A binder to this DUF1579 family protein from Sphingobacteriaceae faces a mixed chemical problem. The site is made of strands bearing methionines, valines and tryptophans, which are oily, interspersed with amides and acids and bordered by polar loops. Covering the former without stranding the latter is the challenge, here for a 112-residue nanobody.

Target sequence: MSNAINDLSFLIGKWQTSGNVLTTADSPAITINGTDSYAWVSGGQFILHTVDVLMGDNQVELVEVIGYDKESNKFIMYAFDSEGQHNTMFATSDAPNELSITDENMRSFLNAKNDGKTMTALWERSDDSINWLPWMDMHFTKIS

Starting nanobody: EVQLVESGGGLVQAGGSLRLSCVASGILLTRHQLAWYRQPPGNERDWVATILLGATLYADSVKGRFTVSRDNAKNTLYLQMNSLEPEDTATYYCWDNNRDIWGQGTLVTVSS

Co-folded model of the target and the binder:
């Protein structure tokens, strides 16, 4: 059966992650290094995304379940972090190998390249949801 | 209306402790990069601490004495300040990086 979640199959696998949280208002930049993995779960109806990175010297763990929400015609991403917090974000894929994630004051454009062996994600921030500034710059190399 | 409101400042003796709070209204702080800054009298604003997804970073001058945290259910950012020194005297501001919004500040005065 054709399923909208299959448009996100390019994410599936384990990725070596590197990136930076960019400096703003004289705050220090923060390096990001670790792994991101995406796996099919629940009979291929959902993707489990696992984040395991160091931000500077701090371990950050997050799991995210990604599904397709028919009511909004968007992907929906349920995230749960190591501080016991959770949130929901929406995403669309307007072209092959692309994922656009949007919330009120943050968004990301994720793009896979090099025959699906690399990805980039630029996270941006906004005070008005109209004008967007760089926030985090992420790079991923597939390792399995 | 979107705003951040700091509270918890005041006069404290050197060696003492204070906890600052920053309550957000009209905006949710979840997954945002949040920070505390301080402006000593007659000086420029200095970065104090940052929190993002549970990662915490501190200026060298406050490491081991200050702890930043947040409670998303209360939409509140905190700064626990221990072992206060006269050099910590400043107006303290909370900042939401994602929305680029600052609170009005709360004054902390540390007497020797």
């Amino acid at each position: 059966m054709s399923n909208a979640i299959n448009d996100l199959s390019f994410l599936i696998g384990k990725w070596q992650t590197s990136g930076n949280v960019l400096t703003t208002a004289d705050s220090p930049a923060i390096t990001i290094n670790g792994t991101d993995s995406y796996a099919w779960v629940s009979g291929g109806q959902f993707i489990l995304h696992t984040v395991d990175v160091l931000m500077g010297d701090n371990q950050v763990e997050l799991v995210e379940v990604i599904g397709y929400d028919k009511e909004s015609n968007k992907f929906i991403m349920y995230a749960f972090d190591s501080e016991g917090q959770h949130n929901t974000m929406f995403a669309t894929s307007d072209a092959p190998n692309e994922l656009s994630i949007t919330d009120e004051n943050m968004r990301s454009f994720l793009n896979a390249k090099n025959d699906g062996k690399t990805m980039t994600a630029l996270w941006e921030r906004s005070d008005d949801s109209i004008n967007w500034l760089p926030w985090m710059d992420m790079h991923f190399t597939k390792i399995s | 209306e979107v705003q951040l409101v700091e509270s918890g400042g005041g006069l404290v003796q050197a060696g003492g402790s204070l906890r600052l709070s920053c309550v957000a209204s009209g905006i949710l702080l979840t997954r945002h990069q949040l920070a505390w800054y301080r402006q000593p009298p007659g000086n420029e604003r200095d970065w104090v601490a940052t929190i993002l997804l549970g990662a915490t970073l501190y200026a060298d001058s406050v490491k081991g004495r200050f702890t930043v945290s947040r409670d998303n259910a209360k939409n509140t950012l905190y700064l626990q300040m221990n072992s206060l020194e006269p050099e910590d005297t400043a107006t303290y501001y909370c900042w939401d990086n994602n929305r680029d919004i600052w609170g009005q500040g709360t004054l902390v005065t540390v007497s020797s």

Nothing here is measured in a lab: the structures are computed, and every effect is judged from those predictions. Numbering is sequential along each chain, with no antibody scheme. Substitutions are always in the binder, and each candidate is compared with the parent, the best design up to that point.

For N97D+N98S, the prediction is, in short, much worse. In the parent's CDR3, N97 hydrogen-bonds to target T24 and, through its backbone, to R125. Binder N98 pairs its backbone with target S126 and rests on W135. The candidate has no reliable docked structure, so it is unclear whether the new charge at 97 or the smaller side chain at 98 is responsible.

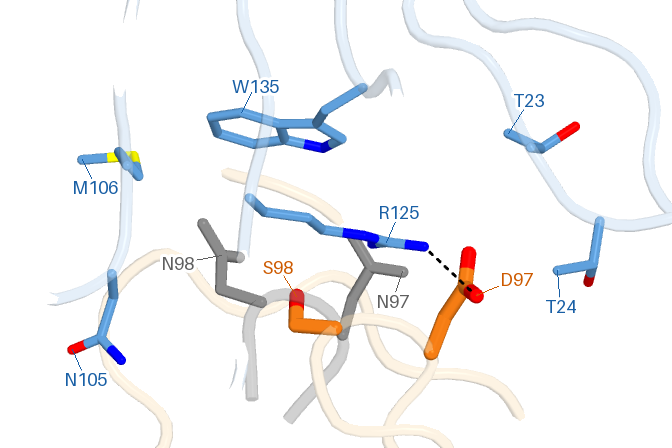
N97D+N98S near target T24, R125 and W135, with old side chains gray, new ones orange and target residues blue. These views use one predicted model apiece and draw its polar contacts as dashes; some don't hold up in repeat predictions, and the text doesn't count them.

With A55P+T56Q, predicted affinity falls steeply. These CDR2 positions lie at target M55 and N58: binder A55 touches both, and binder T56 makes a backbone hydrogen bond to N58. The model cannot place the candidate with confidence. Proline restricts the backbone and might distort this turn, though the glutamine is not tested separately.

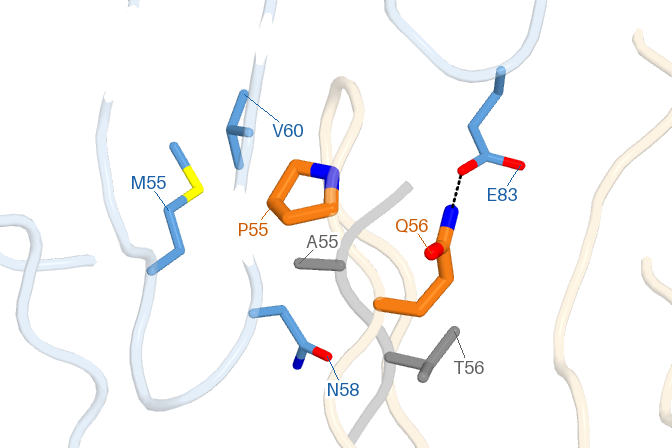
A55P+T56Q beside target M55 and N58.

L52Y+G54S+L57N+W95F leaves modelled binding about as it is. Binder Y52 keeps leucine's contacts with target M55 and W135 and trades V21 for M136. Binder S54 adds a hydrogen bond to the backbone of target Q59, while binder N57 still meets target I30. In CDR3, F95 holds target T24 but lets go of A25. Gains and losses may cancel, and the parent stays.

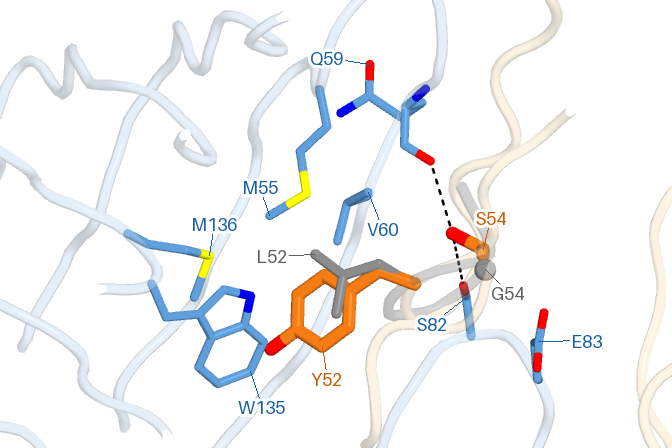
L52Y and G54S among target M55, Q59, E83, W135 and M136.

The verdict on I27T+A55L+L57M+N97W is a much worse predicted interface, with no trustworthy binding mode. Binder I27 only grazes the target in the parent, but positions 55 and 97 both engage it and both become bulkier. Tryptophan also cannot mimic the amide with which N97 bonds to target T24. Crowding is plausible, though no single substitution can be blamed.

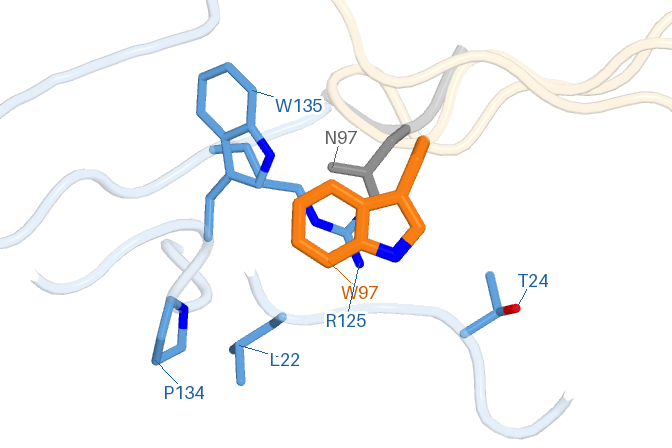
N97W next to target T24, R125 and W135.

For R31Y+N98P, predicted affinity rises. In CDR1, Y31 covers the same target residues as arginine did, N87, M89 and M106, but its hydrogen bond goes to D103 instead of N87. A ring with a hydroxyl tip plausibly suits methionines bordered by an acid. Binder P98 gives up the backbone pairing with target S126 and settles against N105 and M106, so that pairing appears dispensable. Both substitutions enter the new parent.

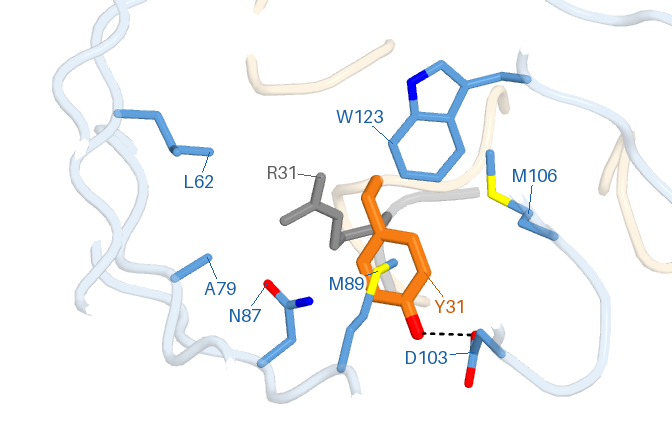
R31Y with target N87, M89, D103 and M106.

G54D+L57M makes no real difference to computed binding. Binder D54 gains a hydrogen bond to target S82 but brings its negative charge close to E83, and repulsion may offset the bond. Binder M57 lies on target I30 just as leucine does. Neither substitution is kept.

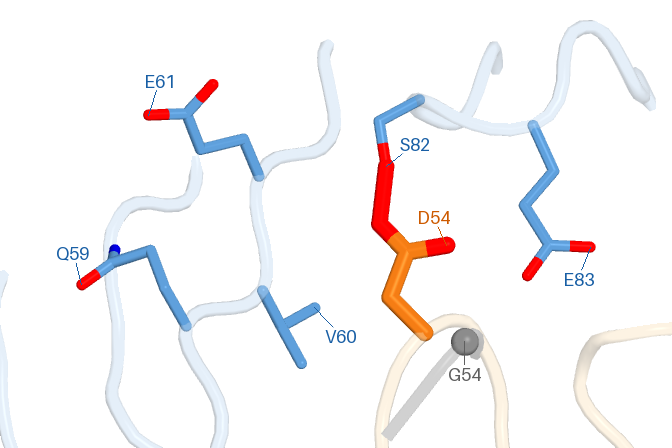
G54D near target S82 and E83.

Put briefly, L52H+P98S is predicted to be far worse. Binder L52 lies on target M55 and W135, whereas H52 leaves M55, touches V21 and W135, and hydrogen-bonds to R125. Binder S98 also bonds to target R125, in place of proline's packing. The nanobody docks differently, so these bonds belong to another arrangement and evidently do not make up for the one lost.

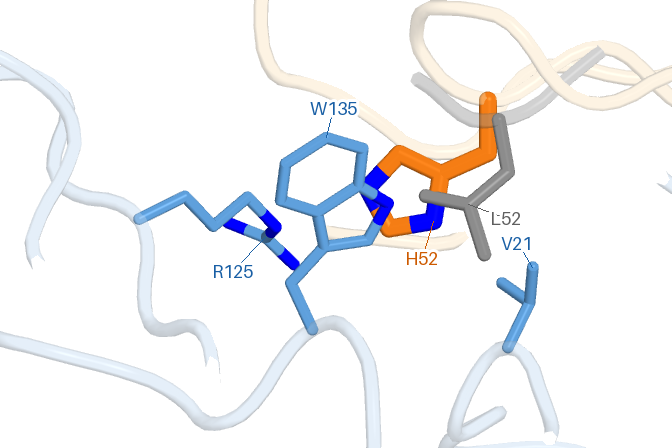
L52H near target V21, R125 and W135, with the parent superimposed on the candidate's pose.

With L29R+L53W, expected affinity goes up. Binder L29 has no stable partner, but R29 lies against target N87 and forms a salt bridge with D103. In CDR2, L53 touches only target V60, while W53 spreads over M55, W123 and M136. Pairing an acid and covering an oily patch are both reasonable sources of the gain, and the two cannot be separated. This candidate becomes the parent.

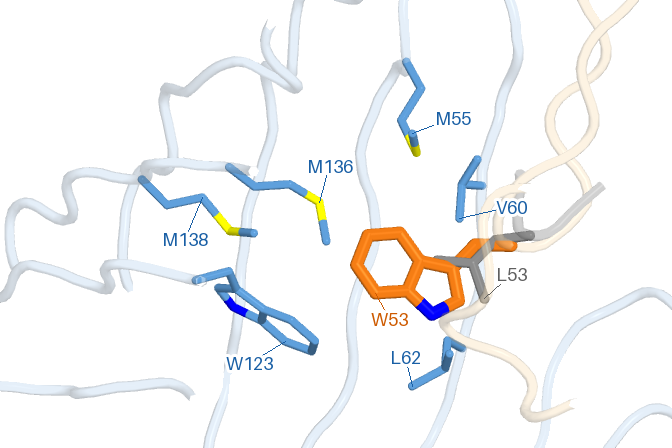
L53W among target M55, V60, W123 and M136.

L52G+N97A greatly weakens predicted binding, and no dependable complex emerges. Glycine removes the side chain that covers target V21 and M55, and it may loosen CDR2 as well. Binder N97 only brushes target T24, R125 and W135 in this parent, so any cost of the alanine might come through the shape of CDR3.

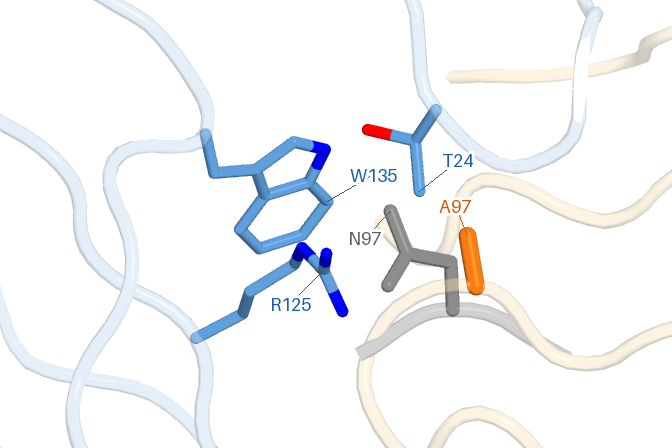
N97A near target T24, R125 and W135, with the candidate superimposed on the parent's pose.

In a word, the prediction for T30G+L34N+L52I+L57F is better. Binder T30 rests on target Q85, H86 and N87, whereas G30 makes just a backbone hydrogen bond to Q85. Binder R29 now bonds to N87, perhaps using the freed space. In CDR2, I52 keeps target M55 but not V21, and F57 extends from target I30 to M55 as well. Position 34 has no lasting target contact before or after. The credit cannot be divided, and all four pass into the parent.

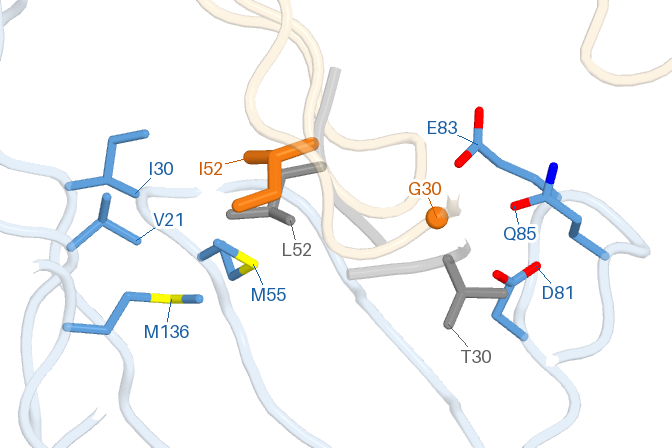
T30G and L52I with target V21, M55, D81 and Q85.

For R29I+Y31G, modelled affinity drops sharply. Isoleucine cannot replace the salt bridge from binder R29 to target D103 or its hydrogen bond to N87, and it finds no regular partner. Binder Y31, by now bonded to target D103 and packed against M106, W123 and W135, becomes a glycine that only skims the surface. CDR1 thus loses both its polar hold and its aromatic cover, a likely cause of the drop.

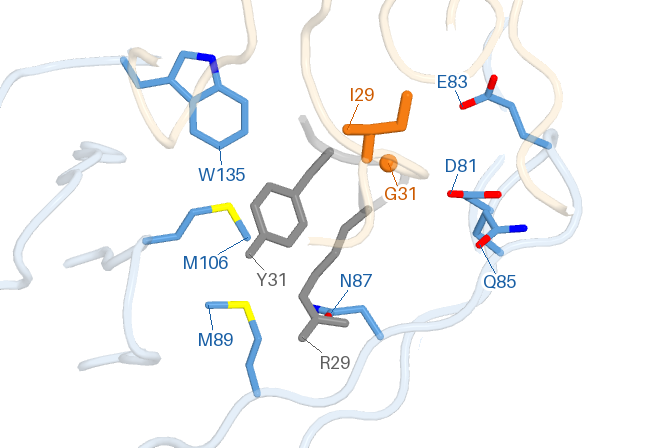
R29I+Y31G near target Q85, N87, M106 and W135.

L28V+I51V+W53S+P98V makes computed binding much weaker. The parent's W53 spans target M55, V60, L62, W123 and M136, but serine reaches only M55 and V60. Binder V28 loses the backbone bond to target Q85, and V98 leaves R125 and W135 for M106, keeping N105. Position 51 hardly engages the target either way. Uncovering the oily patch is the most visible loss, though it is not isolated.

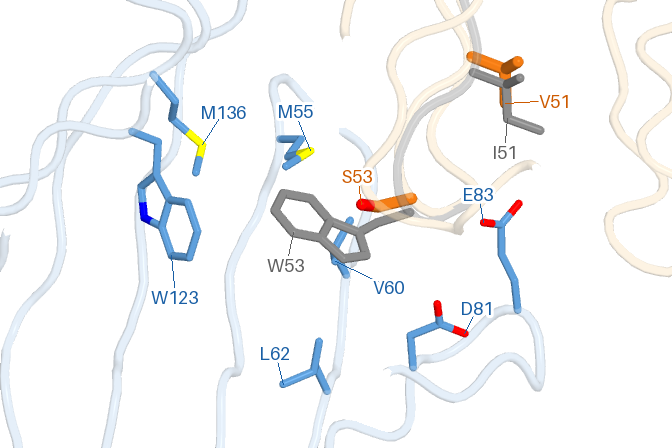
W53S and I51V near target M55, V60, L62, W123 and M136.

Summed up, Q33L+W53M is far worse in the prediction. Binder Q33 hydrogen-bonds to target W135 and packs against it, while leucine, with no polar group, scarcely makes contact. Binder M53 retains target V60 and L62 but not M55, W123 or M136, and binder Y31 slips off W123 and W135. Hydrophobicity alone seems insufficient, since a flexible chain does not cover what the broad indole does.

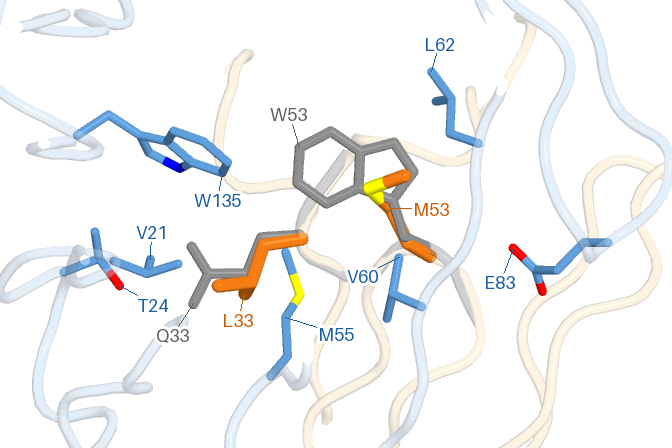
Q33L+W53M with target M55, V60, L62 and W135.

With F57V+W95L, expected affinity falls a long way. Binder V57 keeps target I30 and picks up P28 but loses M55. Binder L95 no longer reaches target T24 and A25, and the distant salt bridge from binder R29 to target D103 also disappears. Earlier, F95+N57 was tolerated within a larger set, which suggests that losing the ring at 95 may matter, although that was a different parent.

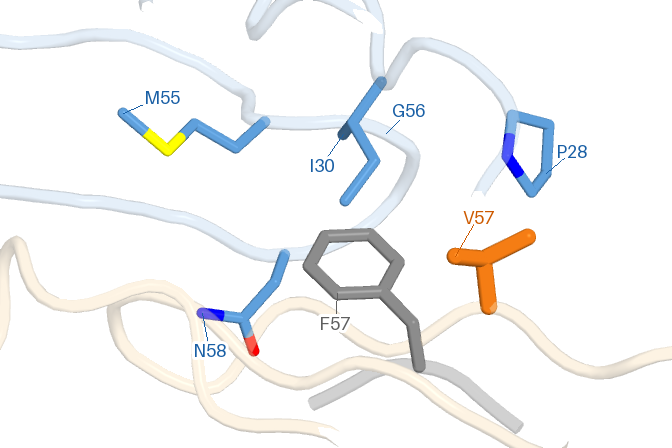
F57V beside target P28, I30 and M55.

L28F+Y31V+T56I+P98W weakens predicted binding substantially. Binder F28 loses the backbone bond to target Q85, and V31 touches M106 and W135 without reaching D103 or W123. Binder I56 keeps its backbone bond to target N58. Binder W98 adds packing on target M106 and a backbone bond to R125, but Q33 in the binder loses W135. The extra CDR3 contact apparently cannot offset the damage in CDR1.

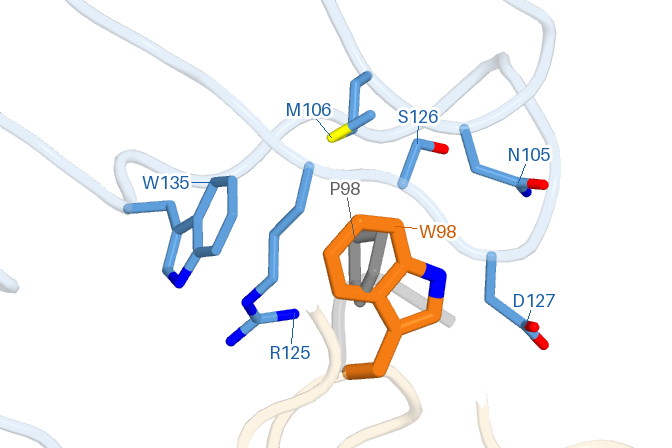
P98W among target N105, M106, R125 and W135.

In a word, L28V+G54S+P98R+R99K is predicted to be worse. Binder V28 again loses target Q85, and S54 bonds to S82 in place of glycine's backbone bond to E83. Of proline's partners on the target, N105, R125 and W135, binder R98 keeps only N105. Binder K99 preserves the positive charge but not arginine's salt bridge with target E104, perhaps because lysine is shorter and offers fewer bonding geometries.

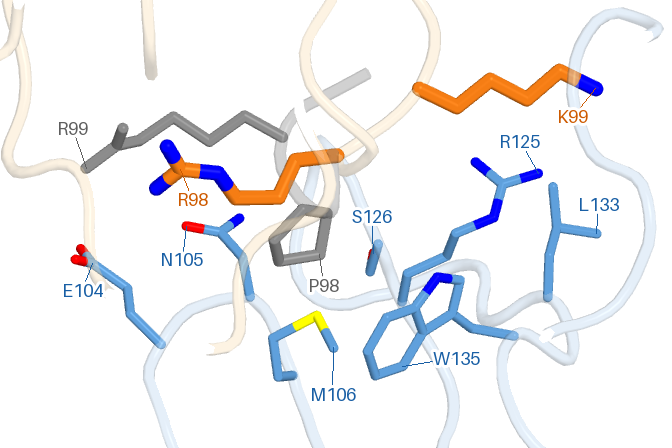
P98R+R99K near target E104, N105, R125 and W135.

For Y31S+G54I+F57N+P98A, computed affinity declines steeply. Binder S31 touches target M106, R125 and W135 but misses D103 and W123. Binder I54 trades the backbone bond to target E83 for packing on V60, N57 loses target M55, and A98 is nearly out of contact. The nanobody shifts, and its R29 leaves target D103 and N87 for N105. Shrinking several packing side chains together probably unseats it.

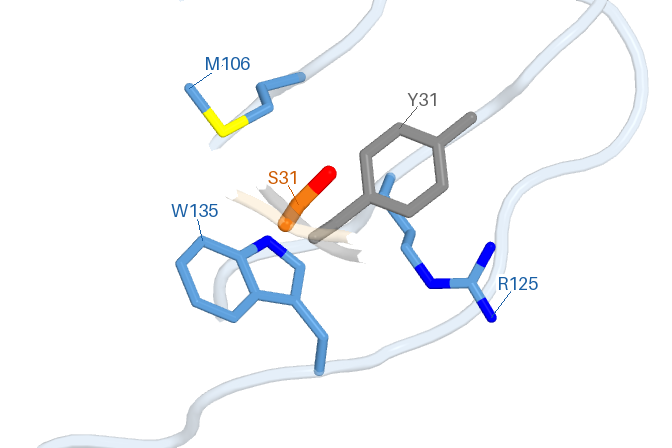
Y31S near target M106, R125 and W135, with the parent superimposed on the candidate's pose.

The best design overall carries L29R+T30G+R31Y+L34N+L52I+L53W+L57F+N98P. Its interface is confidently modelled, and it is predicted to bind far better than the starting nanobody.

Final nanobody: EVQLVESGGGLVQAGGSLRLSCVASGILRGYHQNAWYRQPPGNERDWVATIIWGATFYADSVKGRFTVSRDNAKNTLYLQMNSLEPEDTATYYCWDNPRDIWGQGTLVTVSS

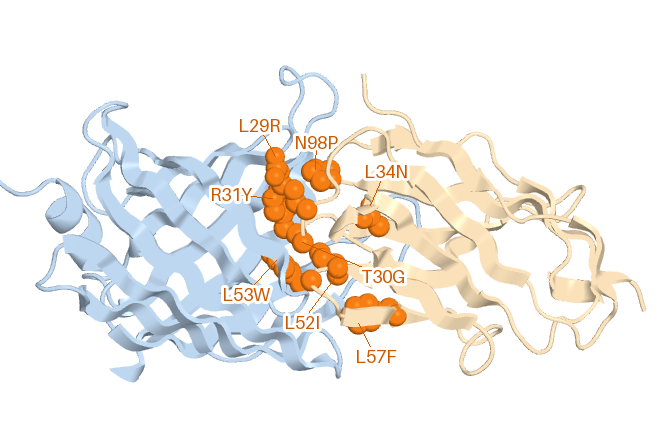
The final complex, with the target pale blue, the binder pale orange and side chains that differ from the start as orange spheres.

The predictions favor broad aromatic side chains over the target's oily strands, with polar partners for the neighboring acids, although every inference comes from combined substitutions. In the binder, W53 covers the patch around target M55, W123 and M136, supported by a sizeable residue at 52 and by F57. Binder Y31 covers target M106, W123 and W135 while joining R29 at target D103. Binder Q33 supplies a polar partner for target W135, and glycines at binder positions 30 and 54 bond through the backbone to target Q85 and E83. In CDR3, the models favor a ring at 95, proline at 98 and arginine at 99, facing target T24, N105 and E104 respectively.

They disfavor shrinking binder positions 31 or 53, putting glycine or histidine at 52, and giving up the arginine at 29. Every candidate that alters binder L28, A55 or N97 also fares worse, so these are best retained. Added hydrogen bonds, such as those from serine or aspartate at 54, bring no predicted gain in the combinations tried.